Biochemist: Which surface of the target, the ribosome-associated translation inhibitor RaiA from Dyella, does this nanobody cover? Here are the starting sequences.

Target: MSFLIEVSFLDMRPSKALYEDISRHALQLEHFAPTLTDCRITVRHTEARHRTGNHYRVLARVSLPGAQFEARRETGNDTHADVHVAVRDTFAALRRQLQDFLQVRRGEVKHHERPDAR

Nanobody: QVQLVETGGGLVQTGGSLRLSCKASGRTSDIIAMGWFRQAPGKERDFVAKIWWSDGDTTYADSVKGRFTISRDNASNMVYLLMNNLKPEDTAVYYCAAVGFNGVGRTTYRPFQYWGQGTQVTVSS

Computed backbone of the complex, before any changes:
Amino acid sequence: MSFLIEVSFLDMRPSKALYEDISRHALQLEHFAPTLTDCRITVRHTEARHRTGNHYRVLARVSLPGAQFEARRETGNDTHADVHVAVRDTFAALRRQLQDFLQVRRGEVKHHERPDAR
Amino acid sequence: QVQLVETGGGLVQTGGSLRLSCKASGRTSDIIAMGWFRQAPGKERDFVAKIWWSDGDTTYADSVKGRFTISRDNASNMVYLLMNNLKPEDTAVYYCAAVGFNGVGRTTYRPFQYWGQGTQVTVSS
């Protein structure tokens, strides 16, 4: 298995719970798309300008031969539960992009040419 | 660092059962998942089963579903593989493996970073 995962925590303490959650989602995505070569996830803490809580931004990128996809989400509330939702939603967006790409590669959608992401 | 040691391998007849054990030592608080892989002579190492440390959620390879059970004891840092209804094609070296979290701000890893040295399971006809 040559799939690489990179997890980065910016402006926050690294979180074992988030690391596990990210690892689960990445492995599920690799199972869906075995040609994935890497998955890179960044979780960034930012200040809540008008609230007392925390705000998080999740960015993820996945790569496979000939293509790369990105997704990002921000928390809608200043709680830790919301960062796990943002992670889930980020990976859901990546999965939809992968599904669309794989359907085009097989010629199952109305696009007439293969995506080229070199 | 996390060290893993497998025990419980041996010779068993077709239809028999074995229970493999894996003890983790070292920085065991870093573990987030453990699992079992196997390698038959001349073949690539294959996934068998894994278990997530926080909630006990499990995944199995299709070839072992219904026959093998992975379980864990977080207090003793043990993971087990109960293998029932063994077949000659289950003959392999079985490896315990773990996924770890090291607490640093940026980590790049292949899934399952830590490996034991393996224990032989031989299933005779």

Structural biologist: It covers the N-terminal strand and the neighbouring helix. The binder's CDR3 pairs with the strand's backbone at target I5, V7 and F9, while all three CDRs meet the helix face running from target K16 to L27. Numbering is sequential along each chain, with no antibody scheme. All structures and binding effects here are computed from modelled interfaces, not measured.

Biochemist: What happens with S29N+W52L+T107K+Y109W, spread across the three CDRs?

Structural biologist: This mutant is predicted to impair binding severely. Originally, binder S29 makes a backbone hydrogen bond to target K16, binder W52 lies against the helix, and binder T107 and Y109 pair with the strand. The mutant cannot be placed reliably on the target, so its contacts are unknown, and no single mutation can be blamed.

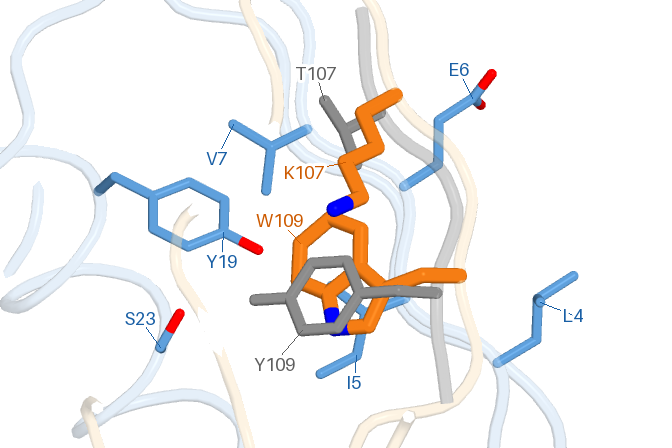
Y109W and T107K near target I5, V7, Y19 and S23, with old side chains gray, new ones orange and target residues blue. Dashes in these pictures mark polar contacts in a single prediction; the discussion ignores those that don't recur across predictions.

Biochemist: How about I31T in CDR1?

Structural biologist: It is predicted to be neutral. Either side chain only grazes target K16, which suggests that little depends on having a hydrophobic residue here. The starting design remains the running best.

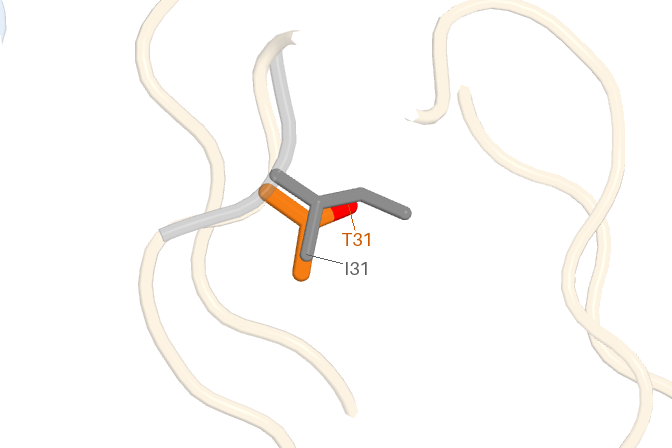
The binder's I31T mutation, with no target residue near enough to draw.

Biochemist: And G103F in CDR3?

Structural biologist: That is expected to hurt. Glycine just brushes target P14, whereas phenylalanine rests against target V7, F9, P14 and Y19. The added packing doesn't explain the loss, though the loop may accommodate a bulky ring poorly.

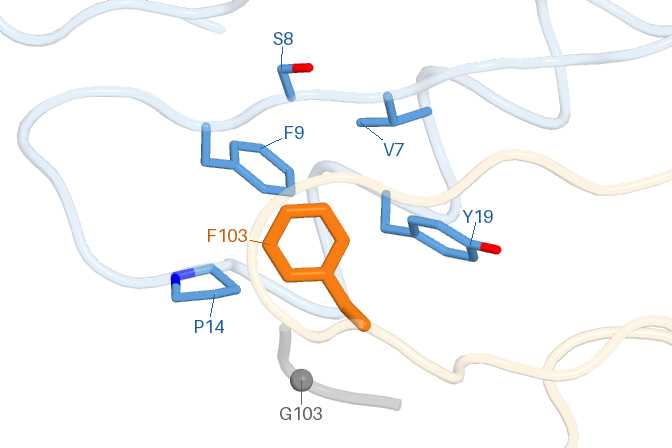
G103F with target V7, F9, P14 and Y19.

Biochemist: What does V99M, also in CDR3, do?

Structural biologist: The modelled interface improves, and this mutant becomes the running best. Valine has no consistent contact with the target, but the longer, flexible methionine just reaches target S23 and L27. Elsewhere, binder Y109 gains packing against target V7, and binder T108 loses its packing against target E6. The extra reach plausibly helps fill space beside the helix.

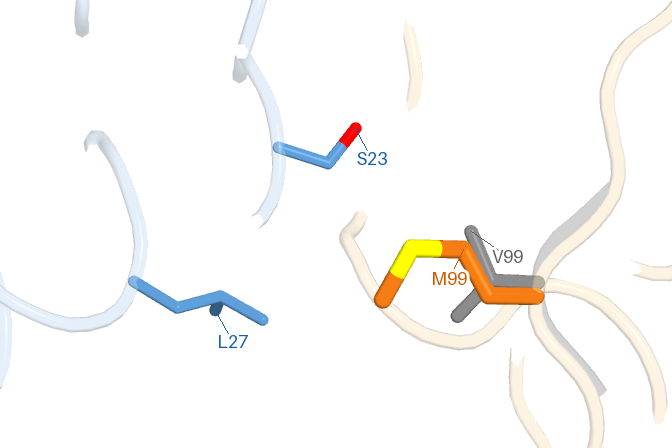
V99M with target S23 and L27.

Biochemist: With M99 in place, what about D30S in CDR1?

Structural biologist: It comes out level in the prediction and isn't kept. Aspartate and serine both merely skim target K16, so the negative charge seems to gain little from that lysine.

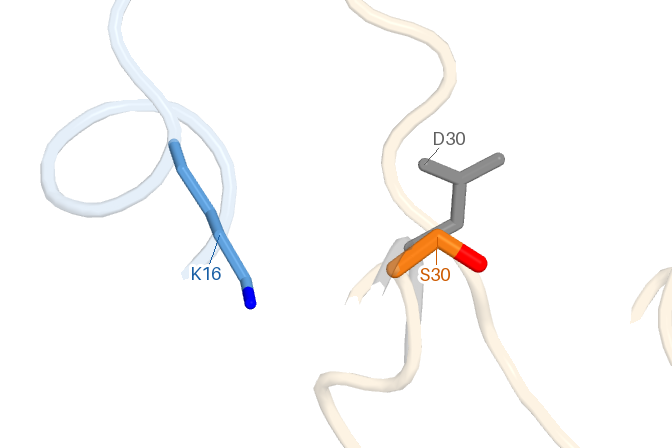
D30S beside target K16.

Biochemist: How does G100Y+F101L+G105E+Y109F, all in CDR3, fare?

Structural biologist: The modelled interface deteriorates sharply. Binder position 100 loses its backbone hydrogen bond to target Y19. Leucine at 101 keeps target K16 and Y19 but gives up P14 and S15, which the ring covered. Glutamate at 105 retains the backbone pairing with target F9 and adds contact with P14. Phenylalanine at 109, lacking a hydroxyl, loses the bond to target S23, and its contact with V7 goes too. Binder I32 also loses target K16 and E20, so the disturbance looks widespread, with no mutation isolated as its cause.

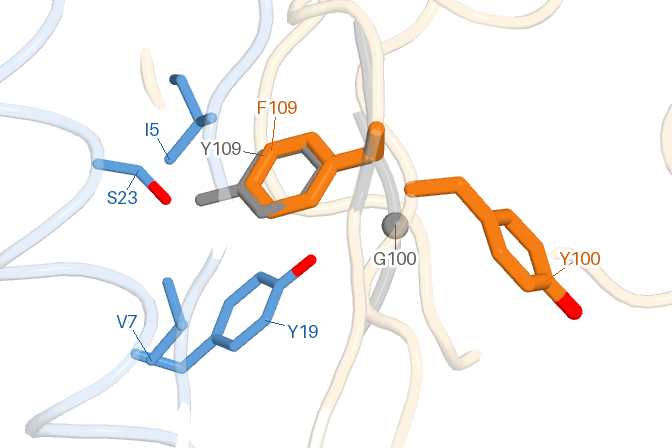
Y109F and G100Y with target I5, V7, Y19 and S23.

Biochemist: What about D30G+W52Y+G105W+R110L, across all three loops?

Structural biologist: It comes out far behind in the prediction. In the running best, binder W52 spans target E20, S23, R24 and L27, binder G105 pairs with target F9, and binder R110 hydrogen-bonds to the backbone of target M1. Position 30 is peripheral. Shrinking the tryptophan or crowding the glycine site could be costly, but the mutant has no trustworthy bound arrangement to check that against.

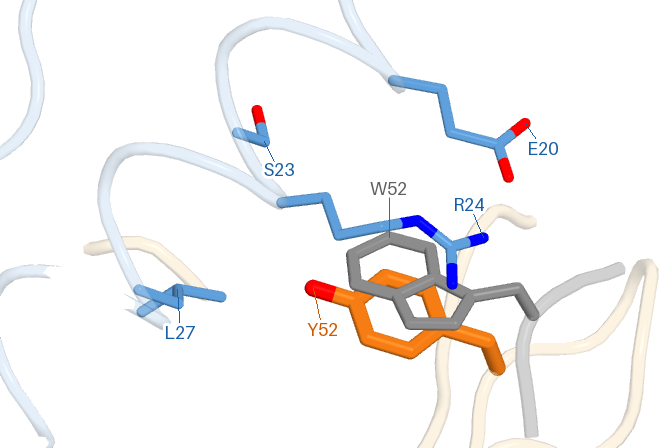
W52Y with target E20, S23, R24 and L27.

Biochemist: And P111L, late in CDR3?

Structural biologist: It is predicted to be deleterious. Proline sits against target F3 and L27, while leucine keeps only L27. Packing also disappears between binder R106 and target E6, and between binder Y109 and target V7. Proline's rigid ring may hold the loop in a shape that suits the strand.

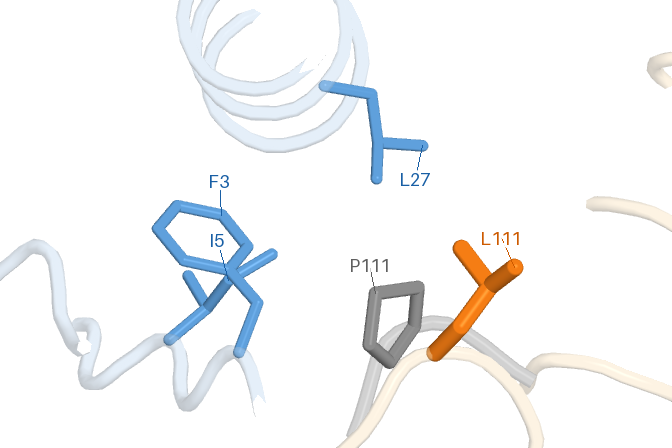
P111L with target F3, I5 and L27.

Biochemist: What comes of D30S+A33L+G100A+N102S, in CDR1 and CDR3?

Structural biologist: This is predicted to improve binding, and all four mutations join V99M in the running best. Binder L33 now lightly touches target L27, and binder S102 does the same with target Y19, where their predecessors had no lasting contact. Binder A100 keeps the backbone bond to target Y19, and binder S30 still grazes target K16. Binder M99 settles against target S23, although binder R106 loses packing against target E6. A closer fit along the helix may be the reason. D30S is neutral alone, which points toward the others without separating them.

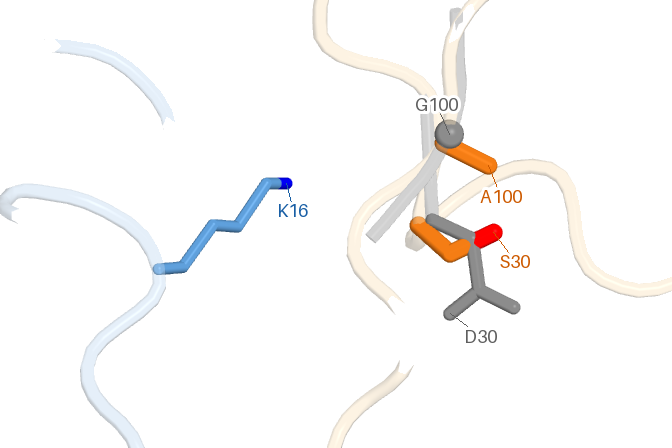
G100A and D30S, with target K16.

Biochemist: On that background, what does Y109R do in CDR3?

Structural biologist: It is expected to make little difference, and tyrosine stays. The ring lies against target I5, V7 and Y19, with a hydrogen bond to S23. Arginine trades these for a hydrogen bond to target Y19, which loses its bond to binder A100. The backbone pairing with target I5 survives, and new packing by binder T108 and P111 along the strand may compensate.

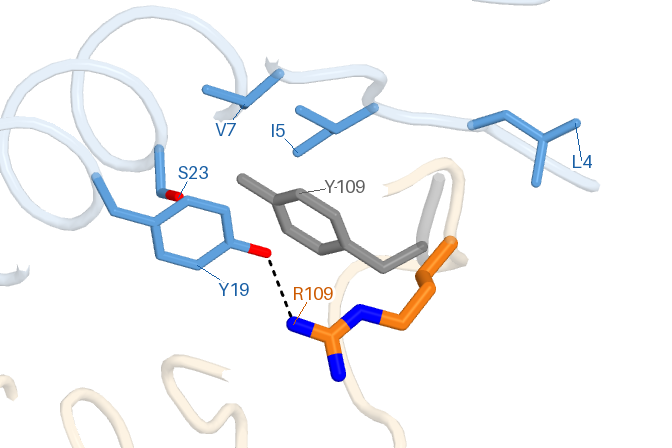
Y109R with target I5, V7, Y19 and S23.

Biochemist: How about I32V+F101Y+R106G+R110L, in CDR1 and CDR3?

Structural biologist: That is expected to hurt badly. Binder V32 and Y101 preserve the earlier contacts, and the tyrosine adds a bond to the backbone of target S15. Leucine at 110 contacts target L4 instead of M1. Glycine at 106 forfeits the salt bridge to target E6 and pairs with the backbone of V7. Meanwhile, binder G105, T107 and T108 lose their hydrogen bonds to target F9, V7 and E6, respectively. Disrupted strand pairing is the likely problem, though R106G can't be singled out from this combination.

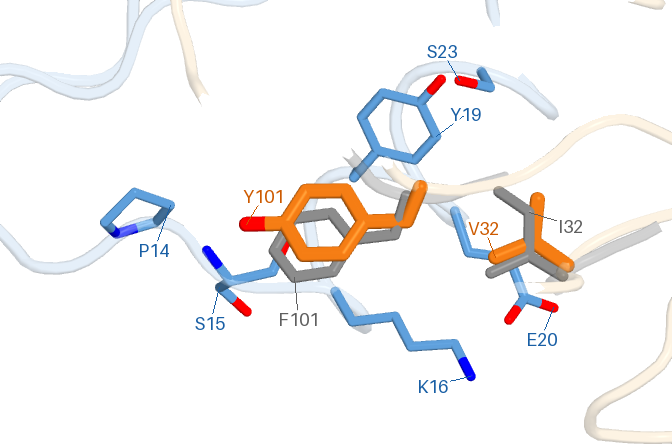
F101Y and I32V with target P14, S15, K16, Y19 and E20.

Biochemist: And Y109Q in CDR3?

Structural biologist: It is predicted to be neutral and isn't carried forward. Like arginine, glutamine keeps the backbone pairing with target I5 and bonds to Y19, while the ring's packing and the bond to S23 disappear. Binder A100 again loses its hydrogen bond. Together, these two mutants suggest that the backbone matters more here than the aromatic ring.

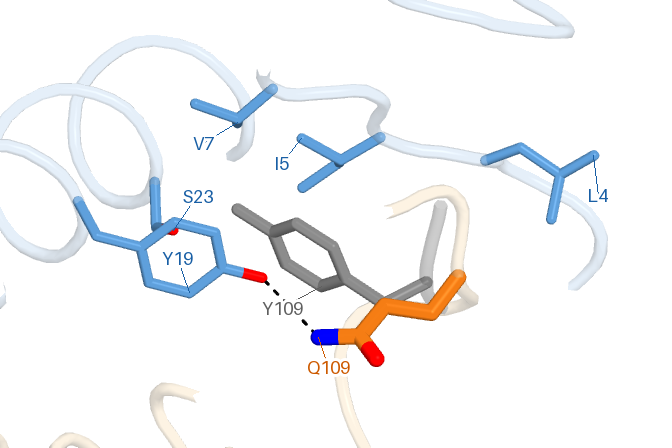
Y109Q with target I5, V7, Y19 and S23.

Biochemist: What does G103P do in the same loop?

Structural biologist: The modelled interface holds steady, so glycine stays. Both residues only brush target P14, and binder R106 regains packing against target E6. Since rigid proline is tolerated, phenylalanine's penalty probably reflects bulk more than lost flexibility.

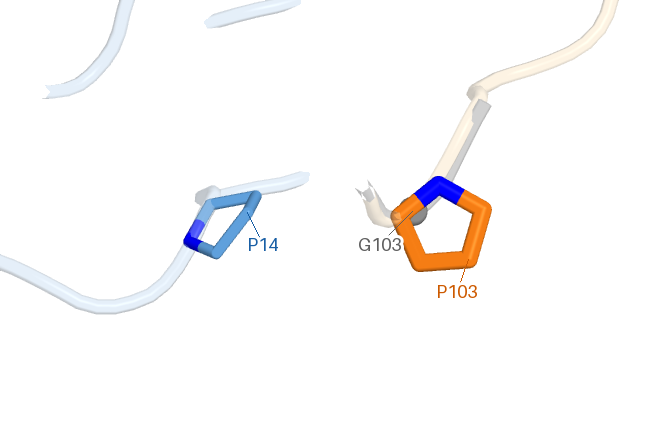
G103P beside target P14.

Biochemist: What about T58A+G103E+R110Q+P111L, in CDR2 and CDR3?

Structural biologist: It comes out behind in the prediction. Binder position 58 has no stable target contact either way, and 103 still just skims target P14. Glutamine at 110 exchanges packing against target M1 for a bond to its backbone and contact with L4. Leucine at 111 again loses target F3. Because P111L is unfavorable alone on an earlier background, it is the likeliest contributor.

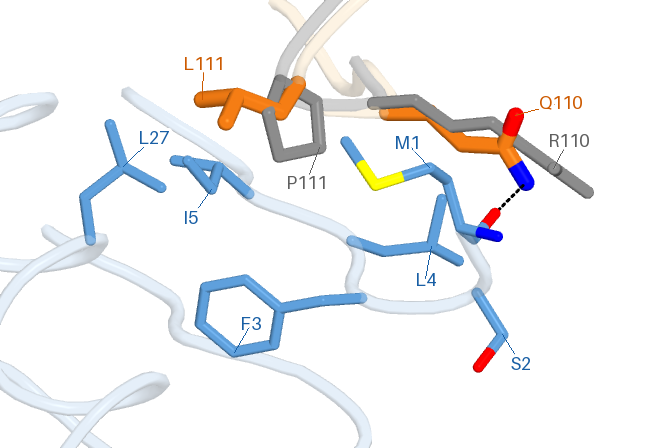
R110Q and P111L with target M1, F3, L4 and L27.

Biochemist: How does M99L in CDR3 fare?

Structural biologist: Predicted binding is essentially unchanged, and methionine is retained. Leucine touches target S23 more lightly, and binder A100 loses its bond to target Y19 without evident cost. Leucine and methionine both reach farther than valine, which may be what counts.

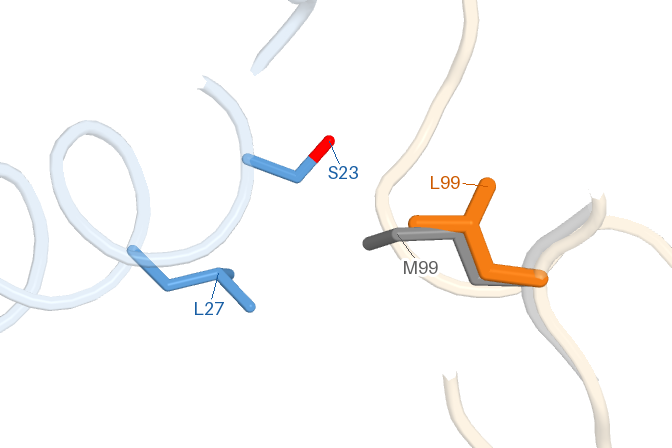
M99L with target S23 and L27.

Biochemist: Which design is best overall?

Structural biologist: It carries D30S+A33L+V99M+G100A+N102S and comes out far ahead of the start in the prediction, with a confidently modelled interface.

Its sequence is: QVQLVETGGGLVQTGGSLRLSCKASGRTSSIILMGWFRQAPGKERDFVAKIWWSDGDTTYADSVKGRFTISRDNASNMVYLLMNNLKPEDTAVYYCAAMAFSGVGRTTYRPFQYWGQGTQVTVSS

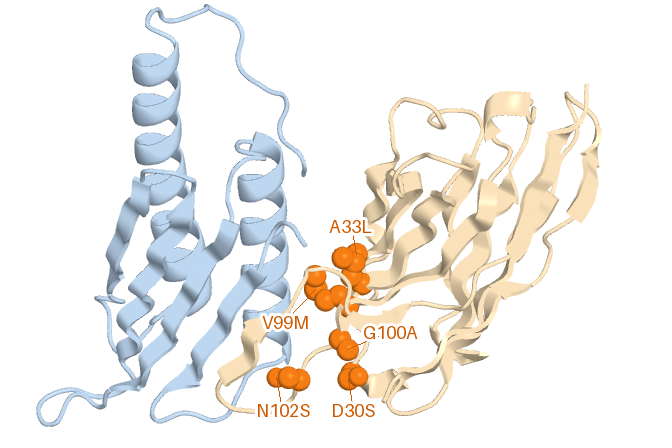
The final complex, with the target pale blue, the binder pale orange and side chains that differ from the start as orange spheres.

Biochemist: So what does this target want from a binder?

Structural biologist: Along the strand, the predictions favor backbone pairing from binder G105, T107 and Y109 to target F9, V7 and I5. Target E6 takes a positive charge from binder R106 and a hydrogen bond from T108. Position 109 accepts arginine or glutamine as well as tyrosine, while 111 prefers proline to leucine against target F3 and L27.

Along the helix, the favored design keeps hydrophobic I32 and aromatic W52 and F101, with binder S54 bonding to target E20 and acidic D55 and D57 pairing with target R24. Those roles are inferred from contacts, since none of these residues is mutated alone. The predicted gains come with a longer hydrophobic side chain at binder 99 and with the combination of S30, L33, A100 and S102.

The predictions argue against a bulky ring at binder 103, and against combinations that replace W52, weaken the contacts around target Y19 or unzip the strand. They favor a snugger fit against the helix with the strand pairing intact.